# Designing a minibinder against a Sphingobium head-tail connector protein

The target is the head-tail connector protein of Sphingobium sp. JS3065, possibly a single domain of it.

Target sequence: MVALITTAEAKTQLGVLSDDQDATIALDAEMATDIVMGYIKKDAAEQEWTAETVPFRIKAAIILVLRALFFSDEGEPLSDAAKALLHRDRDPAVA

Starting binder sequence: SDKDILKRLIEELEEIYERDSEEERKRKFREAIRKYLGDGDEEMAEIREAVEELAEEGRFKKIIRILKRLAAQ

Predicted complex (target, then binder):
């Protein structure tokens, strides 16, 4: 799995100072990336996106999903706020 | 396959979660994680480390949720 946010960036966005949860944060970042990229129906390799080149609006949505994943054990992590950020980048297909 | 390993782990963890007290869940989750994920490649080792951290924290529902999502990819 790929992450479009580094572990260091993710820790900053989550307010985590210790290294005790680095593996969890890295996996949550990969999952948040997968959720966002699946929603907009794009592939990071095809877009040539990395954590350094990903568009700001995509990065912001990944951060929102990452926070939802990290701070909650249940519920839908792709919030309406995250979807609103992605509206312009989404494939306009019905689903 | 990696997905088959994850599915078998999920089944065992769900049984532990439903049948055991919270004190026993931590021990049994750690044992099951070690049994199924102990000898994997780098990607499986990354998953193992994350779920081991979560088991230490007692976040058992999150472990199962993560594994189910990974198995469905």
């Amino acid at each position: 799995m790929v992450a479009l946010i580094t572990t260091a960036e993710a820790k900053t966005q989550l307010g985590v100072l210790s290294d005790d949860q680095d593996a969890t944060i890295a996996l949550d970042a990969e999952m948040a990336t997968d959720i966002v990229m699946g929603y907009i129906k794009k592939d990071a390799a095809e877009q040539e996106w990395t954590a350094e080149t990903v568009p700001f609006r995509i990065k912001a949505a990944i951060i929102l999903v990452l926070r939802a994943l990290f701070f909650s054990d249940e519920g839908e992590p792709l919030s309406d706020a995250a979807k609103a950020l992605l509206h312009r980048d989404r494939d306009p297909a019905v689903a | 396959s990696d997905k088959d390993i994850l599915k078998r782990l999920i089944e065992e963890l769900e049984e532990i979660y439903e049948r055991d007290s919270e004190e026993e869940r931590k021990r049994k989750f750690r044992e099951a994680i070690r049994k199924y994920l102990g000898d994997g490649d780098e990607e499986m080792a990354e998953i193992r480390e994350a779920v081991e951290e979560l088991a230490e924290e007692g976040r058992f529902k999150k472990i199962i949720r993560i594994l189910k999502r990974l198995a469905a990819q």

All structures and outcomes here are computed rather than measured, with each effect judged by comparing predicted interfaces.

## Helix 4 and the loop before it

If Arg69Tyr is made in the starting binder, binding is expected to be better. Arg69, on helix 4, rests against the target's Met31 and Ile35. Tyrosine keeps both contacts and adds a hydrogen bond to the target's Asp34. Its ring and hydroxyl probably suit a hydrophobic patch with an acidic edge. This mutant becomes the current lead.

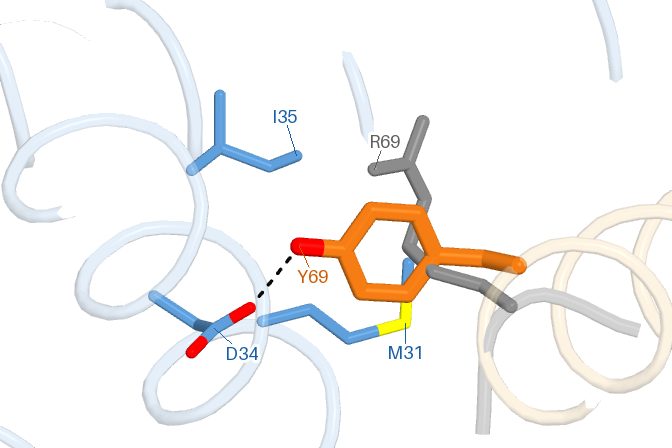
Arg69Tyr beside the target's Met31, Asp34 and Ile35, with the old side chain gray, the new one orange and target residues blue, as in all close-ups. Each close-up shows one of several predicted models, with close polar atoms joined by dashes; the text counts only contacts that most of the models share.

The Arg59His mutant is predicted to bind less avidly than the current lead. From the binder's loop, Arg59 makes a hydrogen bond to the backbone of the target's Phe70 and a salt bridge with its Asp73. Histidine still hydrogen-bonds to Asp73, but loses the bridge and the backbone bond, perhaps because it is shorter and mostly uncharged. Arg59 stays.

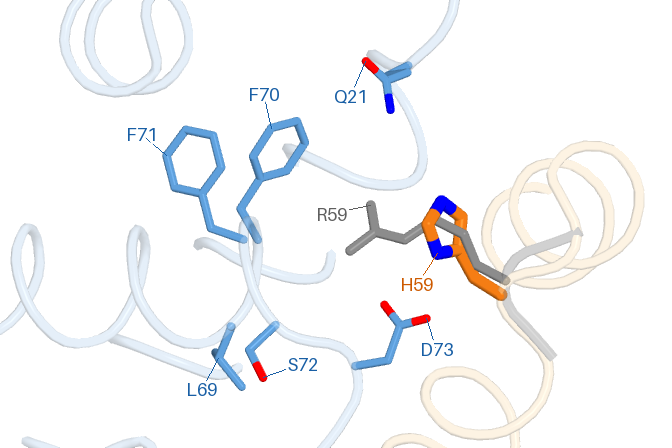
Arg59His with the target's Gln21 and Leu69 through Asp73.

With the current lead as the baseline, Ile66Tyr sharply lowers predicted affinity. Ile66, on helix 4, lies against the target's Leu27 and Met31. The mutant has no reliable placement on the target, so its contacts cannot be read, but the ring may be too bulky for this space. The edit is dropped.

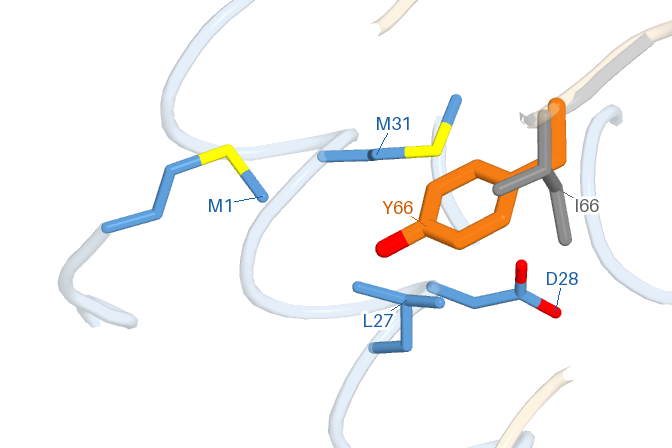
Ile66Tyr laid onto the earlier design's pose, near the target's Met1, Leu27, Asp28 and Met31.

## Helix 3 and its neighbors

For the mutant combining Glu53Asp and Lys62Leu, predicted affinity declines steeply. Glu53, on helix 3, touches the target's Gln21 and Ala23 and hydrogen-bonds to the backbone of Ala23 and Thr24, as well as to the Thr24 side chain. Lys62, on helix 4, pairs with the target's Asp28 and bonds to its Leu69 backbone. Aspartate shortens one side chain, leucine removes the other's charge, and no dependable complex emerges. Either edit could be responsible, and neither is kept.

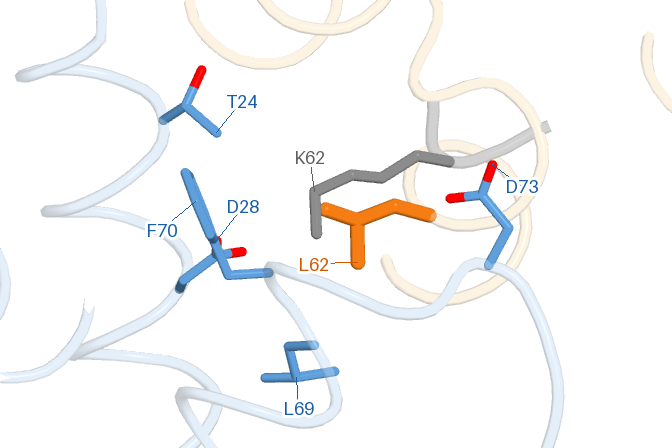
Lys62Leu with the target's Thr24, Asp28, Leu69, Phe70 and Asp73.

The modeled complex suggests that Glu46Val loosens binding. Glu46, on helix 3, sits near the target's Glu30, and valine removes that like-charge pairing without making a lasting contact of its own. The contacts do not explain the loss, though valine's poor fit to helices could contribute. The current lead stands.

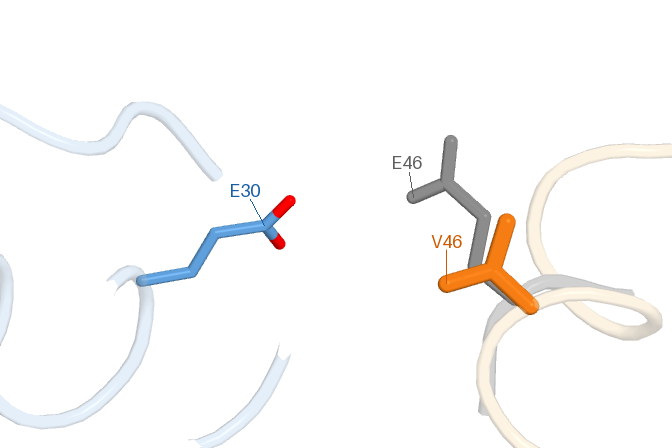
Glu46Val near the target's Glu30.

If Glu53Arg is made, binding is expected to be much poorer. Arginine exchanges glutamate's bonds to the target's Ala23 and Thr24 for one to the backbone of its Asp20, and the binder's Ala50 loses touch with the target's Leu27. Ala23 and Thr24 lie near the start of a helix, where exposed backbone NH groups welcome a carboxylate. Arginine, a hydrogen-bond donor, presumably cannot fill that role, and is set aside.

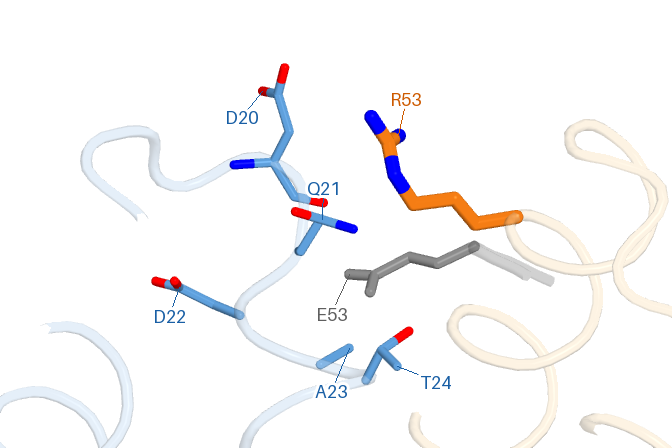
Glu53Arg with the target's Asp20 through Thr24.

The Glu53Ser mutant is predicted to bind far less avidly than the current lead. Serine only grazes the target's Asp20 and appears too short to reach glutamate's partners. A few contacts gained elsewhere do not compensate, so Glu53 stays.

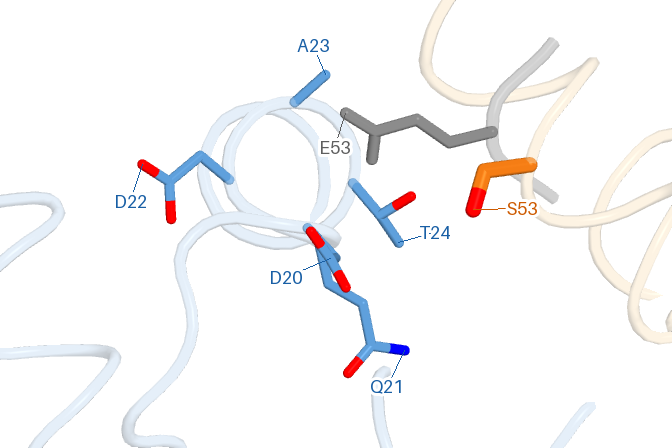
Glu53Ser with the target's Asp20 through Thr24.

Compared with the current lead, Glu49Ala raises predicted affinity. Both side chains, on helix 3, merely brush the target's Ala23, so the contacts offer no explanation. Alanine may steady the helix, or it may help to shed a negative charge near an acidic surface. This mutant becomes the current lead.

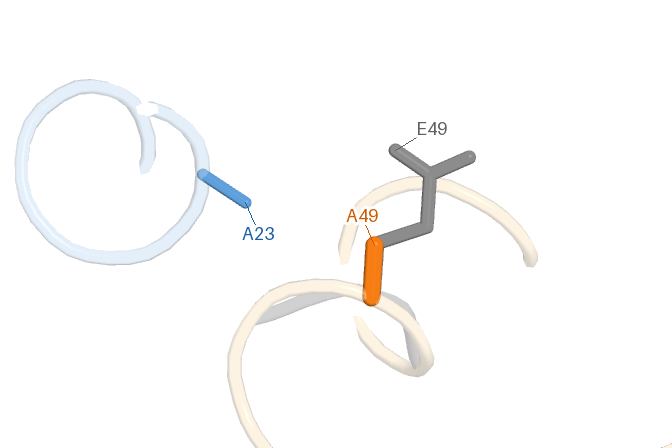
Glu49Ala beside the target's Ala23.

For the Glu57Arg mutant, predicted affinity improves. Glu57, at the end of helix 3, lies against the target's Gln21 and hydrogen-bonds to it. Arginine gives up that bond, keeps the packing and forms a salt bridge with the target's Asp20. The gain could come from the new contact or from removing an acid near Asp20. The edit joins the current lead.

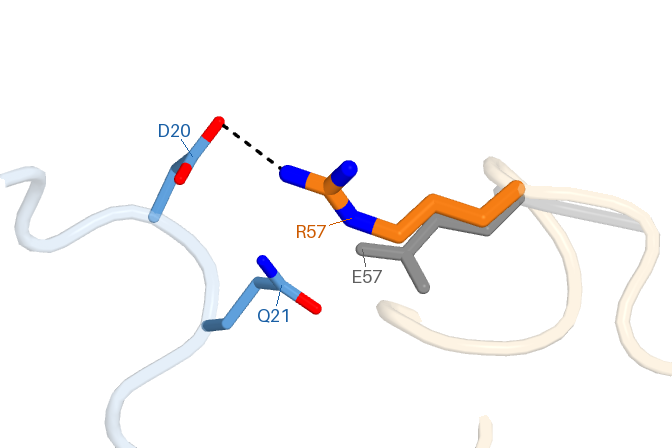
Glu57Arg with the target's Asp20 and Gln21.

## The target's acidic residues and Leu27

The modeled complex suggests that Arg57Thr with Lys61His weakens binding. Threonine loses arginine's hold on the target's Asp20 and Gln21. On helix 4, Lys61 has a salt bridge with the target's Glu74, whereas histidine leans on Glu74 and bonds to the neighboring Asp73 backbone. Two charge pairs vanish together, so their shares of the loss are unknown. Both edits are discarded.

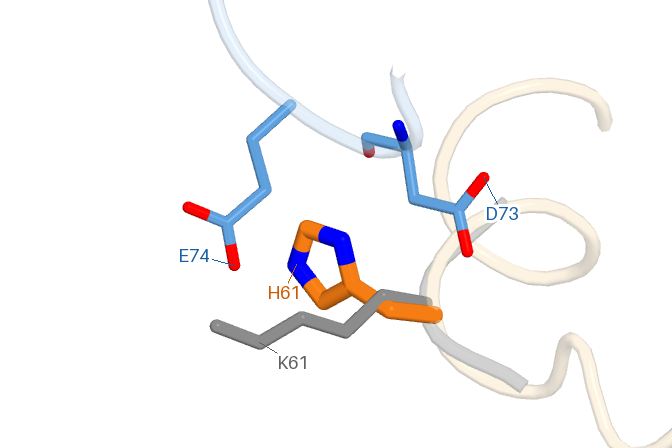
Lys61His with the target's Asp73 and Glu74.

If Glu46Lys and Ile66Asn are made together, binding is expected to be better. Lys46 turns the repulsion from the target's Glu30 into a salt bridge. Asn66 still touches the target's Met31 but releases its Leu27, which the binder's Leu70 now contacts. Elsewhere, backbone hydrogen bonds shift and the binder's Glu43 comes near Glu30. The charge reversal is an appealing explanation, but neither edit is tested alone. Both pass into the current lead.

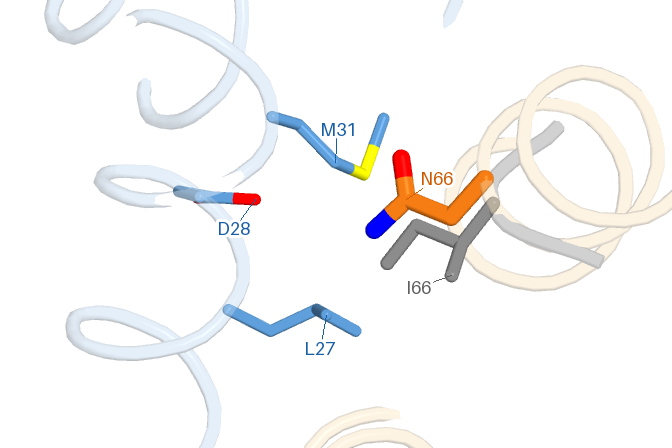
Ile66Asn with the target's Leu27, Asp28 and Met31.

The Ile47Val mutant is predicted to bind about as well as the current lead. Ile47, on helix 3, only skims the target's Leu27, and the shorter valine makes no persistent contact. That marginal touch seems to contribute little, and Ile47 is retained.

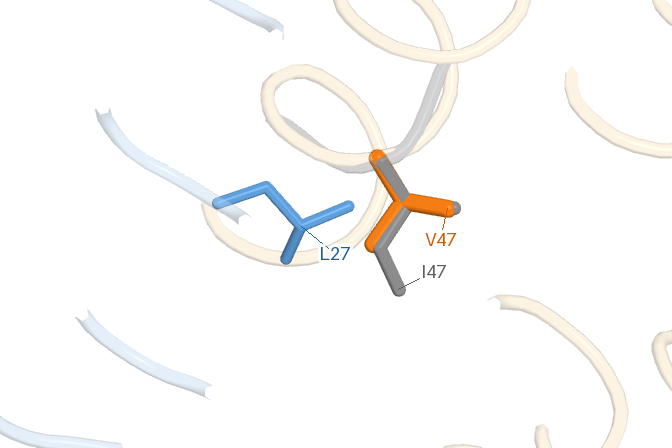
Ile47Val near the target's Leu27.

## The binder's loop and the target's Asp20 to Leu27

Relative to the current lead, Arg57Glu with Arg59Lys lowers predicted affinity. Neither new residue holds a contact, so the links to the target's Asp20 and Gln21 go, along with those from the loop to its Phe70 and Asp73. The first edit undoes an earlier gain, which leaves the cost of the second unclear, although lysine's positive charge does not preserve arginine's contacts here. Neither is adopted.

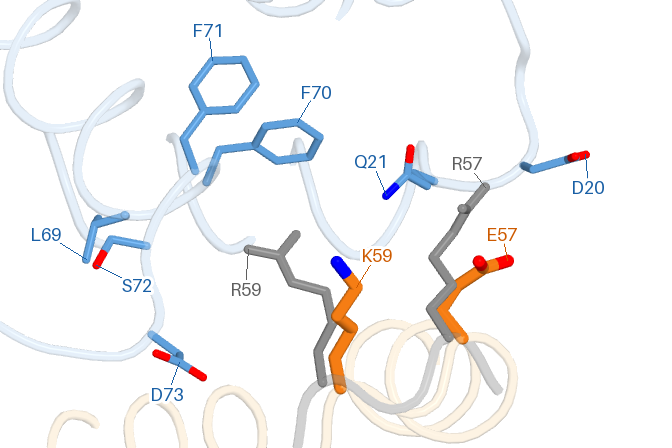
Arg57Glu and Arg59Lys with the target's Asp20, Gln21 and Leu69 through Asp73.

For the Glu53Tyr mutant, predicted affinity declines. Tyrosine lies against the target's Asp20 and Gln21 and hydrogen-bonds to Asp20, while the binder's Arg57 loses its contact with Gln21. These new interactions apparently cannot replace the bonds to the target's Ala23 and Thr24. Glu53 remains.

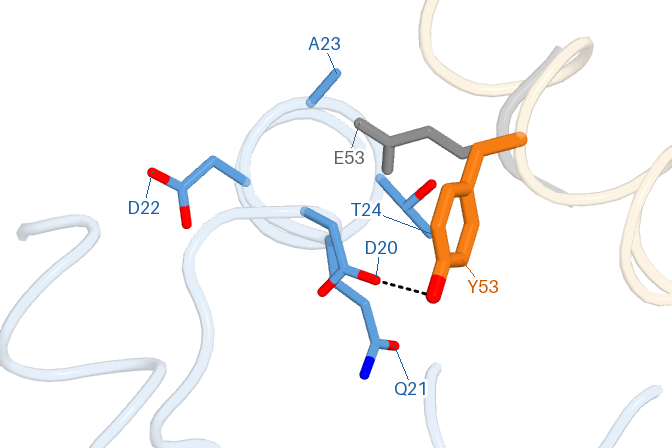
Glu53Tyr with the target's Asp20 through Thr24.

The modeled complex suggests that Arg59Val loosens binding. Valine keeps none of arginine's contacts with the target's Phe70 and Asp73. The binder's Lys62 also shifts, gaining a bond to the Phe70 backbone but losing the target's Asp28, Leu69 and Asp73. Arg59 may therefore help position its neighbor as well, and it is kept.

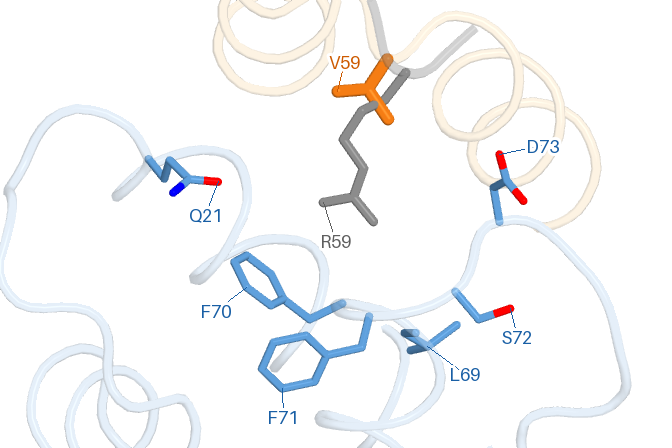
Arg59Val with the target's Gln21 and Leu69 through Asp73.

If Ala50Lys and Arg65Ala are made together, binding is expected to be much poorer. Ala50, on helix 3, fits against the target's Ala23 and Leu27. Arg65, on helix 4, bonds to the backbone of the target's Leu69 and Ser72 and rests on Leu69 and Asp73. The mutant finds no trustworthy binding position. Crowding by lysine, loss of arginine's bonds, or both could be the cause, and the pair is dropped.

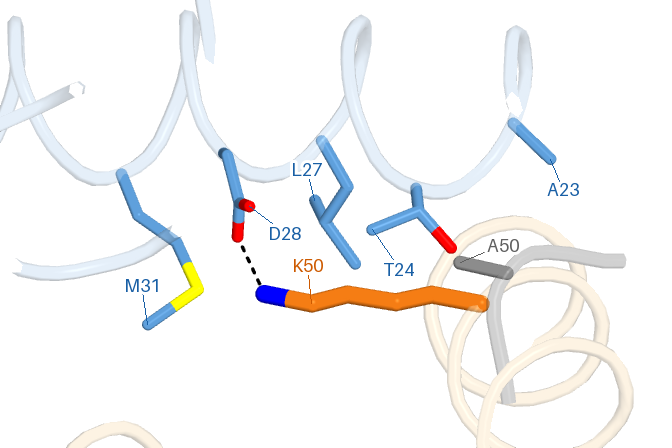
Ala50Lys with the target's Ala23, Thr24, Leu27, Asp28 and Met31.

The Leu54Phe mutant is predicted to bind far less avidly than the current lead. Leu54, on helix 3, sits against the target's Thr24. Phenylalanine also reaches the target's Leu27, but the binder's Leu70 loses that same residue. The larger ring may disturb a snug fit, a reminder that an added contact need not help. Leu54 stays.

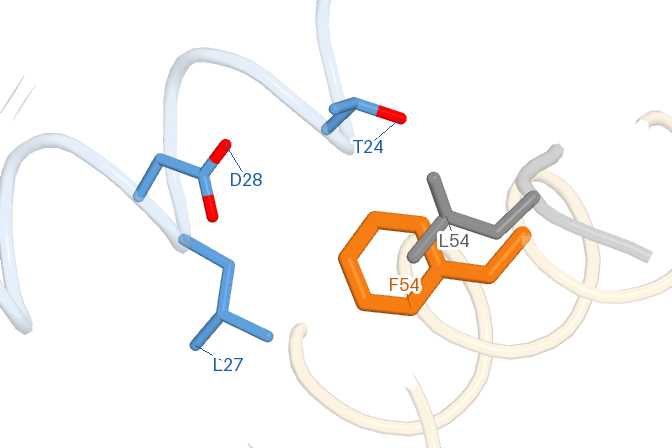
Leu54Phe with the target's Thr24, Leu27 and Asp28.

With the current lead as the baseline, Glu53Leu with Arg59Glu lowers predicted affinity. Leucine preserves the packing on the target's Gln21 and Ala23, but its side chain cannot hydrogen-bond. Glu59 makes no stable contact and has the same charge as the target's Asp73. The salt bridges from the binder's Arg57 and Lys62 also disappear. The blame cannot be divided, and neither edit is carried forward.

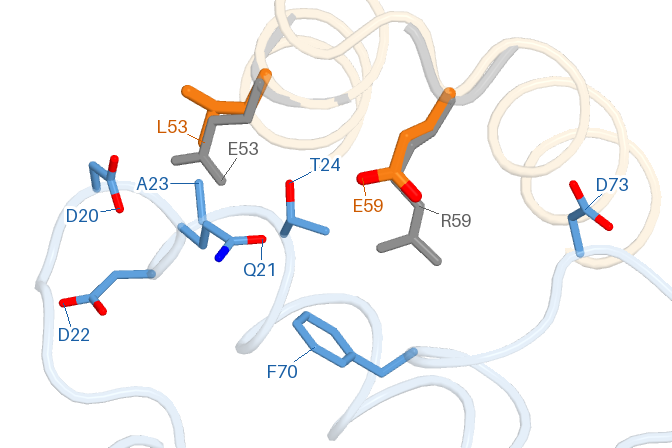
Glu53Leu and Arg59Glu with the target's Asp20 through Thr24, Phe70 and Asp73.

For the Arg57Phe mutant, predicted affinity holds steady. Phenylalanine gives up the salt bridge but lies against both Asp20 and Gln21 of the target. Packing can apparently stand in for charge pairing at this position. With no clear gain, Arg57 is retained.

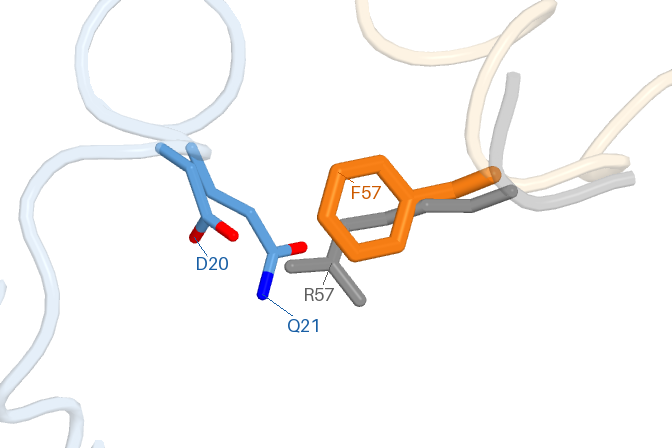
Arg57Phe with the target's Asp20 and Gln21.

## What this target wants from a binder

The best design overall carries Glu46Lys, Glu49Ala, Glu57Arg, Ile66Asn and Arg69Tyr. Its interface is modeled with confidence, and it is predicted to bind far better than the starting binder.

Final binder sequence: SDKDILKRLIEELEEIYERDSEEERKRKFREAIRKYLGDGDEEMAKIRAAVEELAERGRFKKIIRNLKYLAAQ

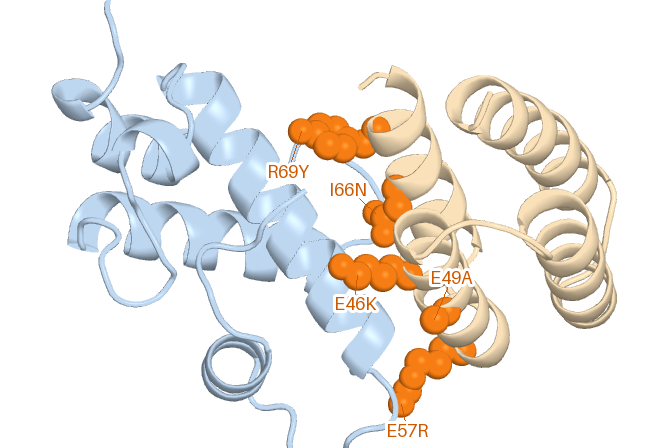
The whole final complex, with the target pale blue, the binder pale orange and side chains that differ from the start as orange spheres.

The predictions favor keeping the binder's Glu53, which bonds to the target's Ala23 and Thr24, and its Arg59, which links the target's Phe70 and Asp73. Every mutant altering either fares worse.

They also favor positive side chains facing this acidic surface. The binder's Lys46, Arg57, Lys61 and Lys62 pair with the target's Glu30, Asp20, Glu74 and Asp28, respectively, while its Arg65 bonds to the target's backbone. Of these, only Arg57 is tested alone, and phenylalanine serves about as well there. Alanine is preferred to glutamate at binder position 49.

Around the target's Thr24, Leu27 and Met31, the predictions favor modest side chains such as the binder's Ala50, Leu54 and Asn66, though the evidence for Ala50 and Asn66 comes from paired edits. Tyrosine suits binder position 69, where it covers the target's Met31 and Ile35 and bonds to Asp34. The changes the predictions argue against are aromatic bulk at binder positions 54 and 66, valine at 46, glutamate at 57, and giving up the hydrogen bonds of Glu53 or Arg59.